The target is large ribosomal subunit protein uL14 from Mycoplasma mobile.

Target sequence: MIQEESRVKVADNSGAKEVGIIRNLGGSVKKTSNIGDIVVCSIKKALPTGLVKEGQVVRAVVVRTKYGIKRKDGTHIKFDDNAVVILKEDGTPRATRVFGPVARELRDKGYLKIVSLAPEVL

Starting minibinder sequence: DEEEVPFTPEEMAKMKRAFEKAGVEFPFDADSLGMSMSEINEMLRLINANPKLQKKFIEIMNQ

Co-folded model of the target and the binder:
Amino acid sequence: MIQEESRVKVADNSGAKEVGIIRNLGGSVKKTSNIGDIVVCSIKKALPTGLVKEGQVVRAVVVRTKYGIKRKDGTHIKFDDNAVVILKEDGTPRATRVFGPVARELRDKGYLKIVSLAPEVL
Amino acid sequence: DEEEVPFTPEEMAKMKRAFEKAGVEFPFDADSLGMSMSEINEMLRLINANPKLQKKFIEIMNQ
Repeated sequence: MIQEESRVKVADNSGAKEVGIIRNLGGSVKKTSNIGDIVVCSIKKALPTGLVKEGQVVRAVVVRTKYGIKRKDGTHIKFDDNAVVILKEDGTPRATRVFGPVARELRDKGYLKIVSLAPEVL
Repeated sequence: DEEEVPFTPEEMAKMKRAFEKAGVEFPFDADSLGMSMSEINEMLRLINANPKLQKKFIEIMNQ
């Protein structure tokens, strides 16, 4: 679970390196976020030549959490970090590459492009 | 049909206050209990076009 105001890595090549979570956009007002949640976040660190700039407020999807997710078969999948992928207004990734593994639950939630760009799906 | 994201009256007031403090009219219905994704995207566009609003929005929403 990722709390509001948490600093989270960006797992894409948008140029953003770190974001701060402002608000989960789920169906209820949520204080925490996990894999597959869409969040509003602010860019805290970014490369000067990237697709996004520090201070911008963007939507992103959570692709990894250290907390992980419990699956119906009884296994619990955890990741080494908390990470997001930045989204365009149409809900597709802004960047052209995704770094590191993503949870396969993203496919079930309809994030097929992100899954296709990821080097590994767990 | 586009699903609305619920916002509490407190959240709506915070967002409106951020716009007002930056000198920007809040163009959404502040009495509504939600915003569509289209409205959220438009709000983010307005925020990102105005550096003063960016700073105020982030500051106030973290309160």

Every structure and every effect on binding described here is a computed prediction, not a measurement.

The first candidate models Glu42→Gln, which appears to leave binding to the target unaffected. Position 42 lies in the binder's second helix, and neither the acid nor the amide keeps a steady contact with the target, so this charge seems dispensable. The starting design remains the baseline.

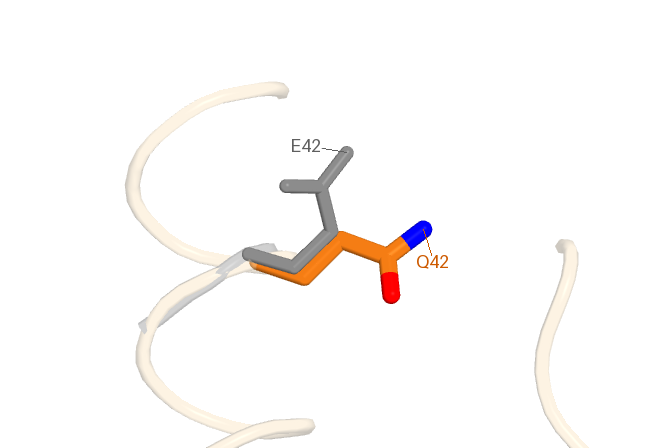
Glu42→Gln, with the old side chain in gray and the new in orange; target residues, blue in close-ups, are too distant to appear here. Dashes in these pictures mark polar contacts in a single prediction; the text follows the consensus of the predictions, so the two can differ.

Swapping in Asp1→Ser is predicted to make the design a stronger binder. Neither residue engages the target from the binder's N-terminal loop, so the contacts do not explain the gain. The replacement shortens a run of acidic residues, which may have an indirect electrostatic effect. Ser1 joins the baseline.

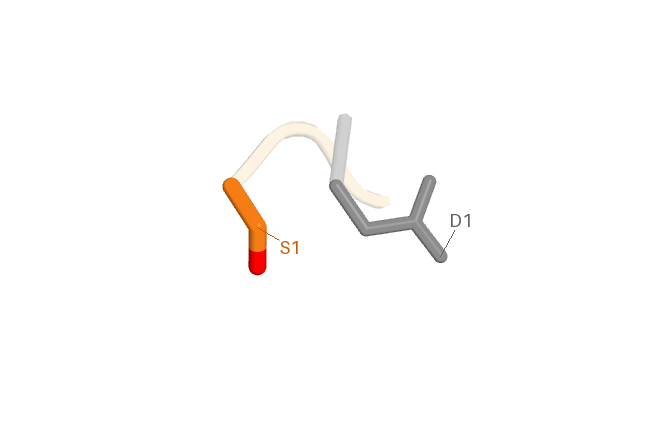
Asp1→Ser, with no target residue near enough to draw.

Ala13→Gly is expected to leave the strength of the complex about unchanged. This position in the binder's first helix has no lasting target contact with or without its methyl group. Elsewhere, binder Thr8 and Gln54 settle against target Ser28 and Gly55, respectively, while binder Pro6 leaves target Gly27 and binder Phe57 leaves target Val57. These shifts may offset one another. The baseline keeps Ala13.

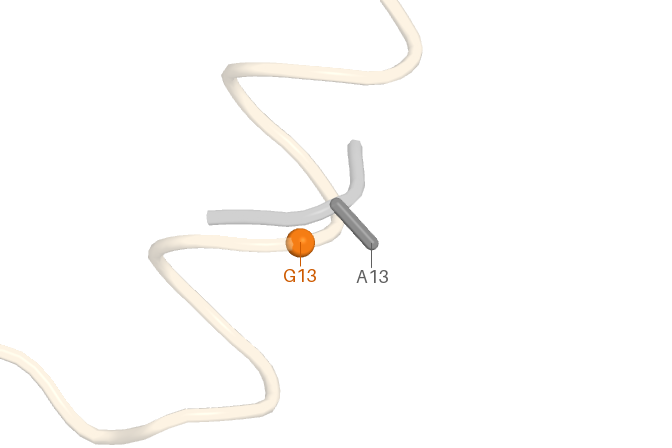
Ala13→Gly, with no target residue in range.

By the model's reckoning, the Asn48→His candidate is a far weaker binder than the baseline. Asn48, in the binder's second helix, rests against target Gln56 and hydrogen-bonds to the backbone of target Val57. With histidine, the binder cannot be placed reliably, so there are no new contacts to compare. The compact amide probably meets that backbone in a geometry the larger ring cannot reproduce. Asn48 stays.

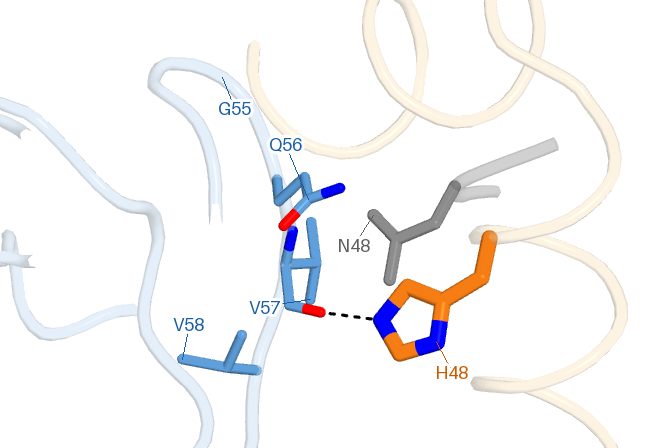
Asn48→His beside target Gly55, Gln56, Val57 and Val58.

In this binder, Glu4→Ile/Pro9→Ala/Gly34→Lys/Leu46→Met boosts predicted binding. The replacements fall in the first strand, first helix, second strand and second helix, respectively, and none holds a target contact before or after. Binder Gln54 adds packing against target Gly55, binder Asn62 eases off target Glu5, and binder Glu11 comes near the like charge of target Glu4.

Those shifts offer no clear explanation. Isoleucine and lysine generally suit strands better than the residues they replace, and both make the binder less negative, but no single replacement can be credited. All four enter the baseline.

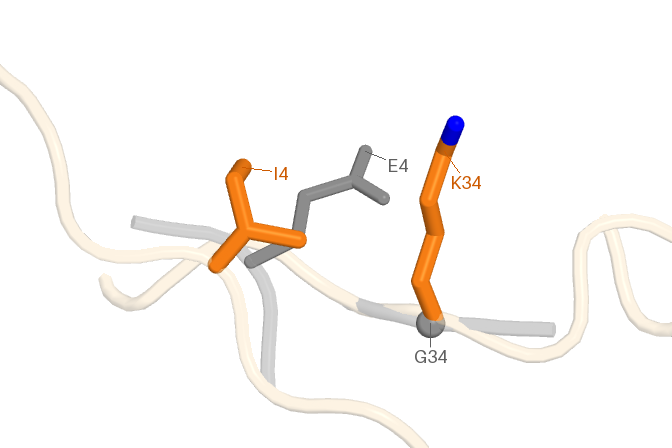
Glu4→Ile/Gly34→Lys, with no target residue close enough to show.

Under Pro6→Glu/Met12→Ile/Ala49→Lys/Lys52→Glu, the modeled interface becomes neither stronger nor weaker. Of these binder positions, only 6, in the first strand, touches the target. Proline lies against target Gly27 and Ser28 and makes a backbone hydrogen bond to target Arg23. Glutamate keeps that bond and trades the packing for a main-chain hydrogen bond with Gly27, plausibly an even exchange. Binder Asn62 regains target Glu5, while binder Met61 loses target Ile22. The set is not adopted.

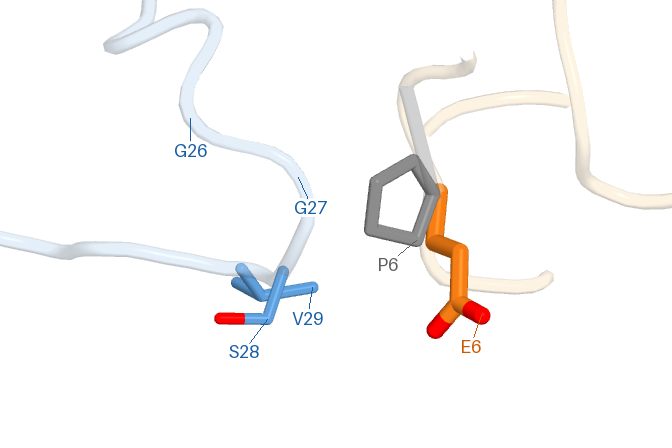
Pro6→Glu beside target Gly26, Gly27, Ser28 and Val29.

The next candidate models Leu44→Tyr, which appears to impair binding severely. Leu44, in the binder's second helix, sits against target Val57 and Val58. Tyrosine contacts target Val40 and Val57 instead, and the binder shifts position. In its first strand, Ile4 takes over target Leu25 from Val5, and Pro6 comes away from target Gly27 and Ser28.

The longer, polar-tipped ring likely does not fit the hydrophobic space that leucine fills. New contacts from binder Phe57 to target Ile22 and binder Asn62 to target Glu5 evidently do not compensate. Leu44 is retained.

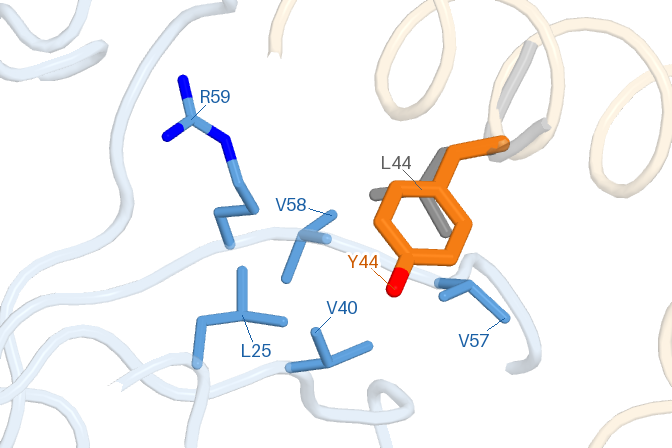
Leu44→Tyr among target Leu25, Val40, Val57, Val58 and Arg59.

Swapping in Pro6→Met is predicted to give an equally good binder. Methionine preserves the backbone hydrogen bond to target Arg23 and the packing against target Gly27, loses target Ser28, and adds a main-chain bond with Gly27. Binder Leu44 also reaches target Arg59. Together with the glutamate candidate, this suggests that position 6 works mainly through its backbone. The baseline keeps proline.

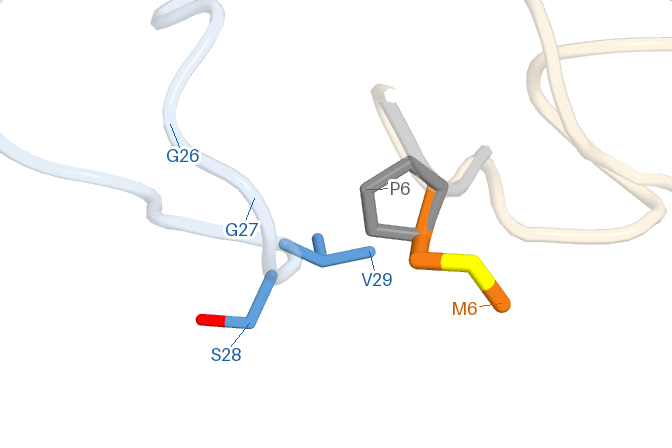
Pro6→Met next to target Gly26, Gly27, Ser28 and Val29.

Asn62→Ser is expected to leave the complex about as strong as before. Asn62, near the end of the binder's third helix, only grazes target Glu5, and serine does the same. Neither small polar side chain seems to contribute much, and the baseline is unchanged.

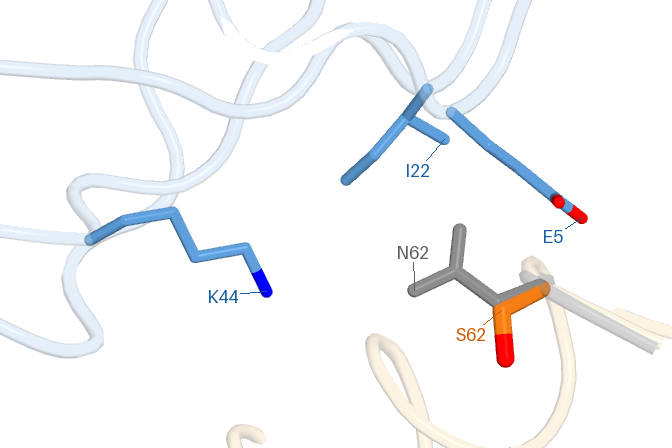
Asn62→Ser with target Glu5, Ile22 and Lys44.

By the model's reckoning, the Ser1→Asp candidate binds more weakly than the baseline. The binder's first residue again has no steady partner. Farther away, binder Phe57 and Asn62 pick up target Ile22 and Glu5, respectively, and binder Ile58 loses target Gly55. These changes do not readily account for the decline, although it agrees with the earlier preference for serine. Ser1 stays.

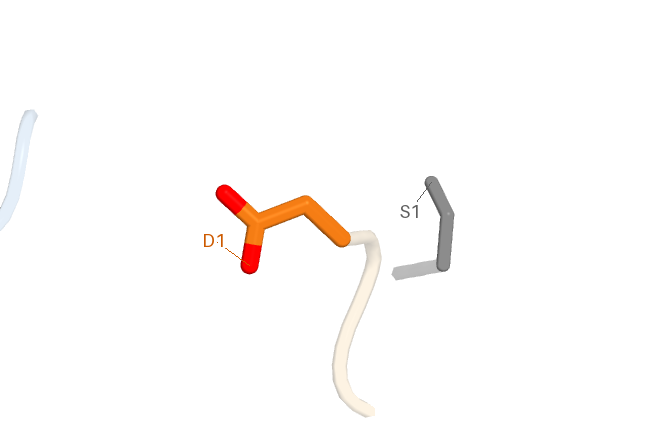
Ser1→Asp, with no target residue within drawing distance.

In this binder, Glu3→Pro/Ala30→Val/Ser32→Lys/Leu33→Gly reduces computed binding. All four are loop positions, and only Glu3 brushes the target, at Leu25, a touch that proline lacks. Binder Pro6 and Thr8 lose target Ser28 and Val29, respectively, although binder Asn62 regains target Glu5 and binder Glu11 moves away from target Glu4. Altered loop conformations may loosen the hold on the target's Ser28–Val29 stretch, but the responsible replacement is not isolated. None is kept.

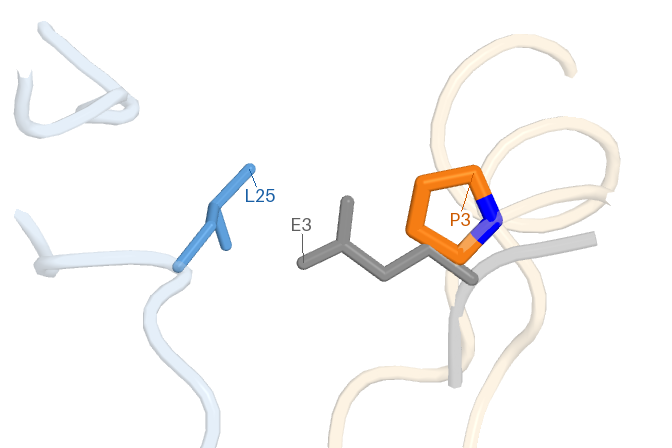
Glu3→Pro near target Leu25.

Under Gln54→Thr, the interface is predicted to become weaker. Gln54 reaches from the binder's third helix to lie against target Gly55 and hydrogen-bond to its backbone. The shorter, branched threonine only skims target Gly55 and Val57. Binder Leu44 also loses target Val57 and Val58, and binder Ile47 loses Val57, while binder Phe57 and Asn62 gain target Ile22 and Glu5. Glutamine's reach may therefore help seat the neighboring hydrophobic residues. Gln54 remains.

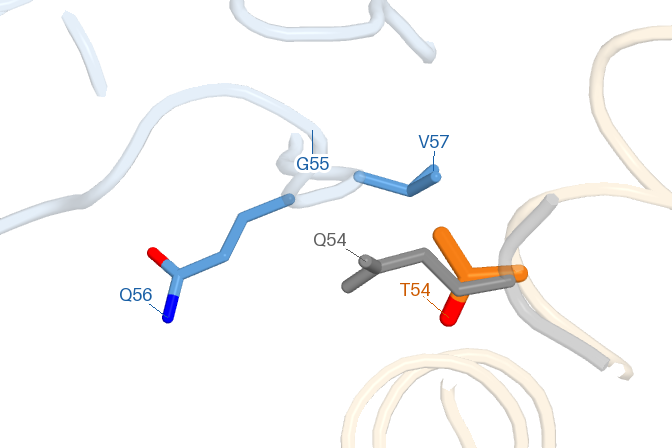
Gln54→Thr beside target Gly55, Gln56 and Val57.

Modeled next is Asn41→Asp, which appears to impair binding. Asn41, in the binder's second helix, hydrogen-bonds to target Arg59 and to the backbone of target Glu89, against which it also rests. Aspartate forms a salt bridge with Arg59 but loses the backbone bond and holds a negative charge against Glu89. A neutral amide, able to both donate and accept hydrogen bonds, seems better suited to a spot between opposite charges. The baseline keeps Asn41.

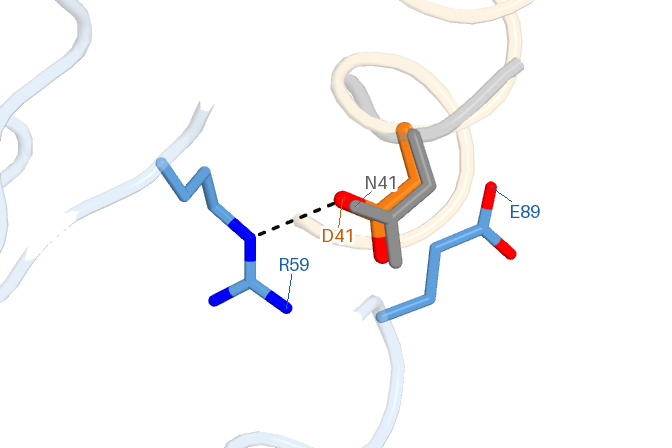
Asn41→Asp with target Arg59 and Glu89.

Swapping in Thr8→Tyr leaves predicted binding about the same. From the loop before the binder's first helix, threonine touches target Val29, and tyrosine covers target Ser28 as well. Binder Asn62 gains target Glu5 and binder Glu11 draws away from target Glu4, but binder Pro6 and Ile58 lose target Gly27 and Gly55, respectively. The ring seems to redistribute contact without a net benefit, and it is not carried forward.

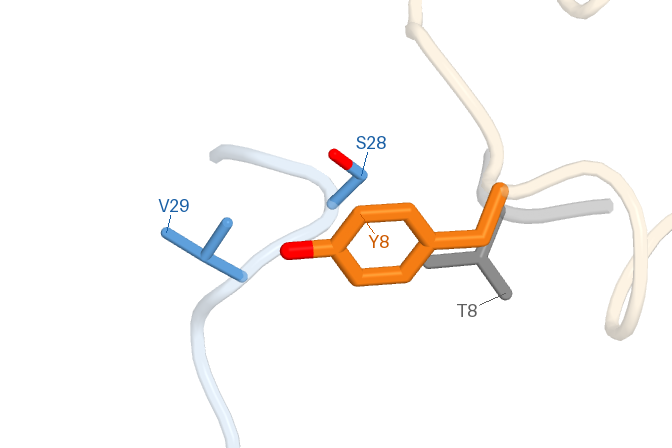
Thr8→Tyr alongside target Ser28 and Val29.

Val5→Trp/Pro6→Thr/Glu11→Leu/Gln54→Leu is expected to weaken the complex greatly. In the baseline, binder Val5 rests on target Leu25, binder Pro6 and Glu11 hold target Arg23 through a backbone hydrogen bond and a salt bridge, and binder Gln54 bonds to the backbone of target Gly55. The candidate yields no dependable bound arrangement.

Leucine side chains can supply neither the salt bridge nor the hydrogen bond, and tryptophan may crowd Leu25. Any of these could contribute, and their effects cannot be separated. The baseline stands.

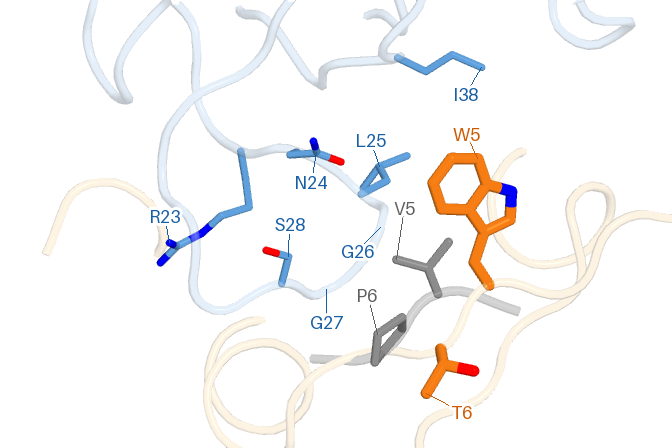
Val5→Trp/Pro6→Thr with target Arg23 through Ser28 and Ile38.

By the model's reckoning, the Asn62→Tyr candidate is a slightly stronger binder than the baseline. Where asparagine hardly reaches target Glu5, tyrosine lies against target Glu5, Ile21, Ile22 and Lys44, and hydrogen-bonds to target Ser42 and the backbone of target Gly20. Its ring and hydroxyl appear to span a gap that asparagine and serine leave open, matching a partly hydrophobic, partly polar surface. The gain is small for so much new contact, but Tyr62 joins the baseline.

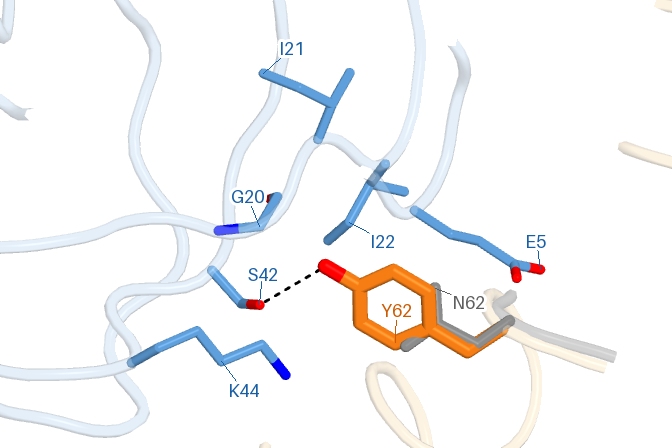
Asn62→Tyr among target Glu5, Gly20, Ile21, Ile22, Ser42 and Lys44.

In this binder, Ser1→Asp/Ala9→Pro/Met15→Phe/Tyr62→Gly does not appreciably alter predicted binding. Glycine gives up the tyrosine's contacts apart from a faint touch on target Glu5, and binder Ile58 loses target Ser42 and Val57. Binder positions 1, 9 and 15 stay off the target, while binder Pro6, Glu11 and Gln63 gain packing against target Val29, Arg23 and Gly20, respectively.

Earlier candidates suggest that restoring Asp1 and removing Tyr62 should both cost something. The other replacements may compensate, but the contacts do not settle how. The set is not adopted.

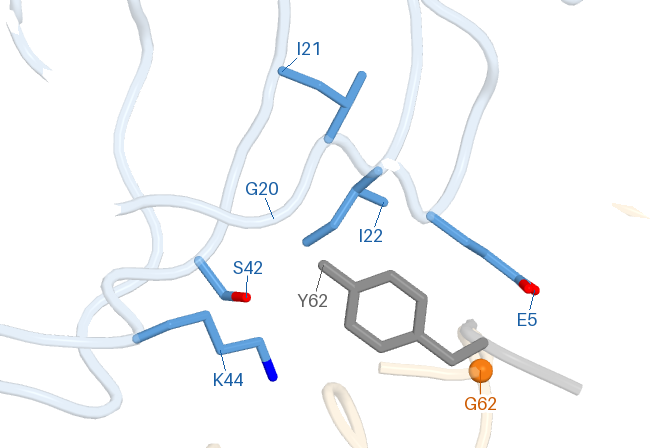
Tyr62→Gly with target Glu5, Gly20, Ile21, Ile22, Ser42 and Lys44.

The best design overall carries Asp1→Ser/Glu4→Ile/Pro9→Ala/Gly34→Lys/Leu46→Met/Asn62→Tyr. It is predicted to bind far better than the starting design, and its interface is modeled with confidence.

Final sequence: SEEIVPFTAEEMAKMKRAFEKAGVEFPFDADSLKMSMSEINEMLRMINANPKLQKKFIEIMYQ

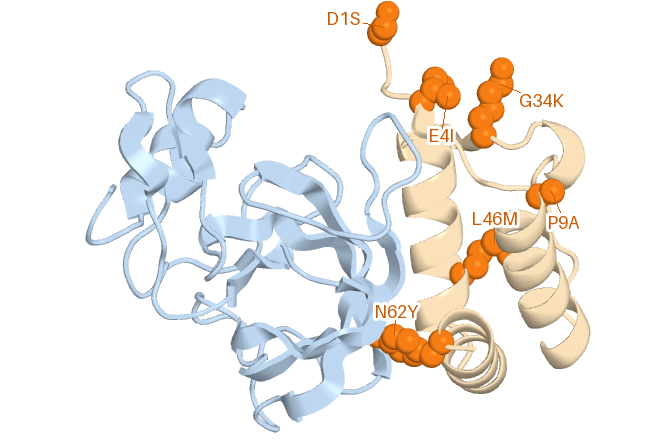
The whole final complex, with the target in pale blue, the binder in pale orange and the side chains that differ from the start as orange spheres.

Against this target, the predictions favor a hydrophobic center bordered by neutral amides. Binder Leu44, Ile47, Phe57 and Ile58 gather around target Val57, with leucine much preferred to tyrosine at 44. Binder Val5, Met37 and Ile40 cover target Leu25. At the border, binder Asn48 and Gln54 bond to the target backbone at Val57 and Gly55, and binder Asn41 links target Arg59 and Glu89. Salt bridges from binder Glu11 to target Arg23 and from binder Arg45 to target Glu89 complete the modeled interface, though neither is tested alone.

The predictions allow more freedom at the edges. Binder position 6 keeps its backbone bond to target Arg23 as proline, glutamate or methionine, position 8 accepts threonine or tyrosine, and tyrosine at 62 is slightly favored without being essential. The clearer gains come from positions with no steady target contact, namely Ser1 and the Ile4/Ala9/Lys34/Met46 group. The predictions argue against a bulky ring at 44 or 48, a negative charge at 41, shortening Gln54 to threonine and, as a lone replacement, aspartate at the N-terminus.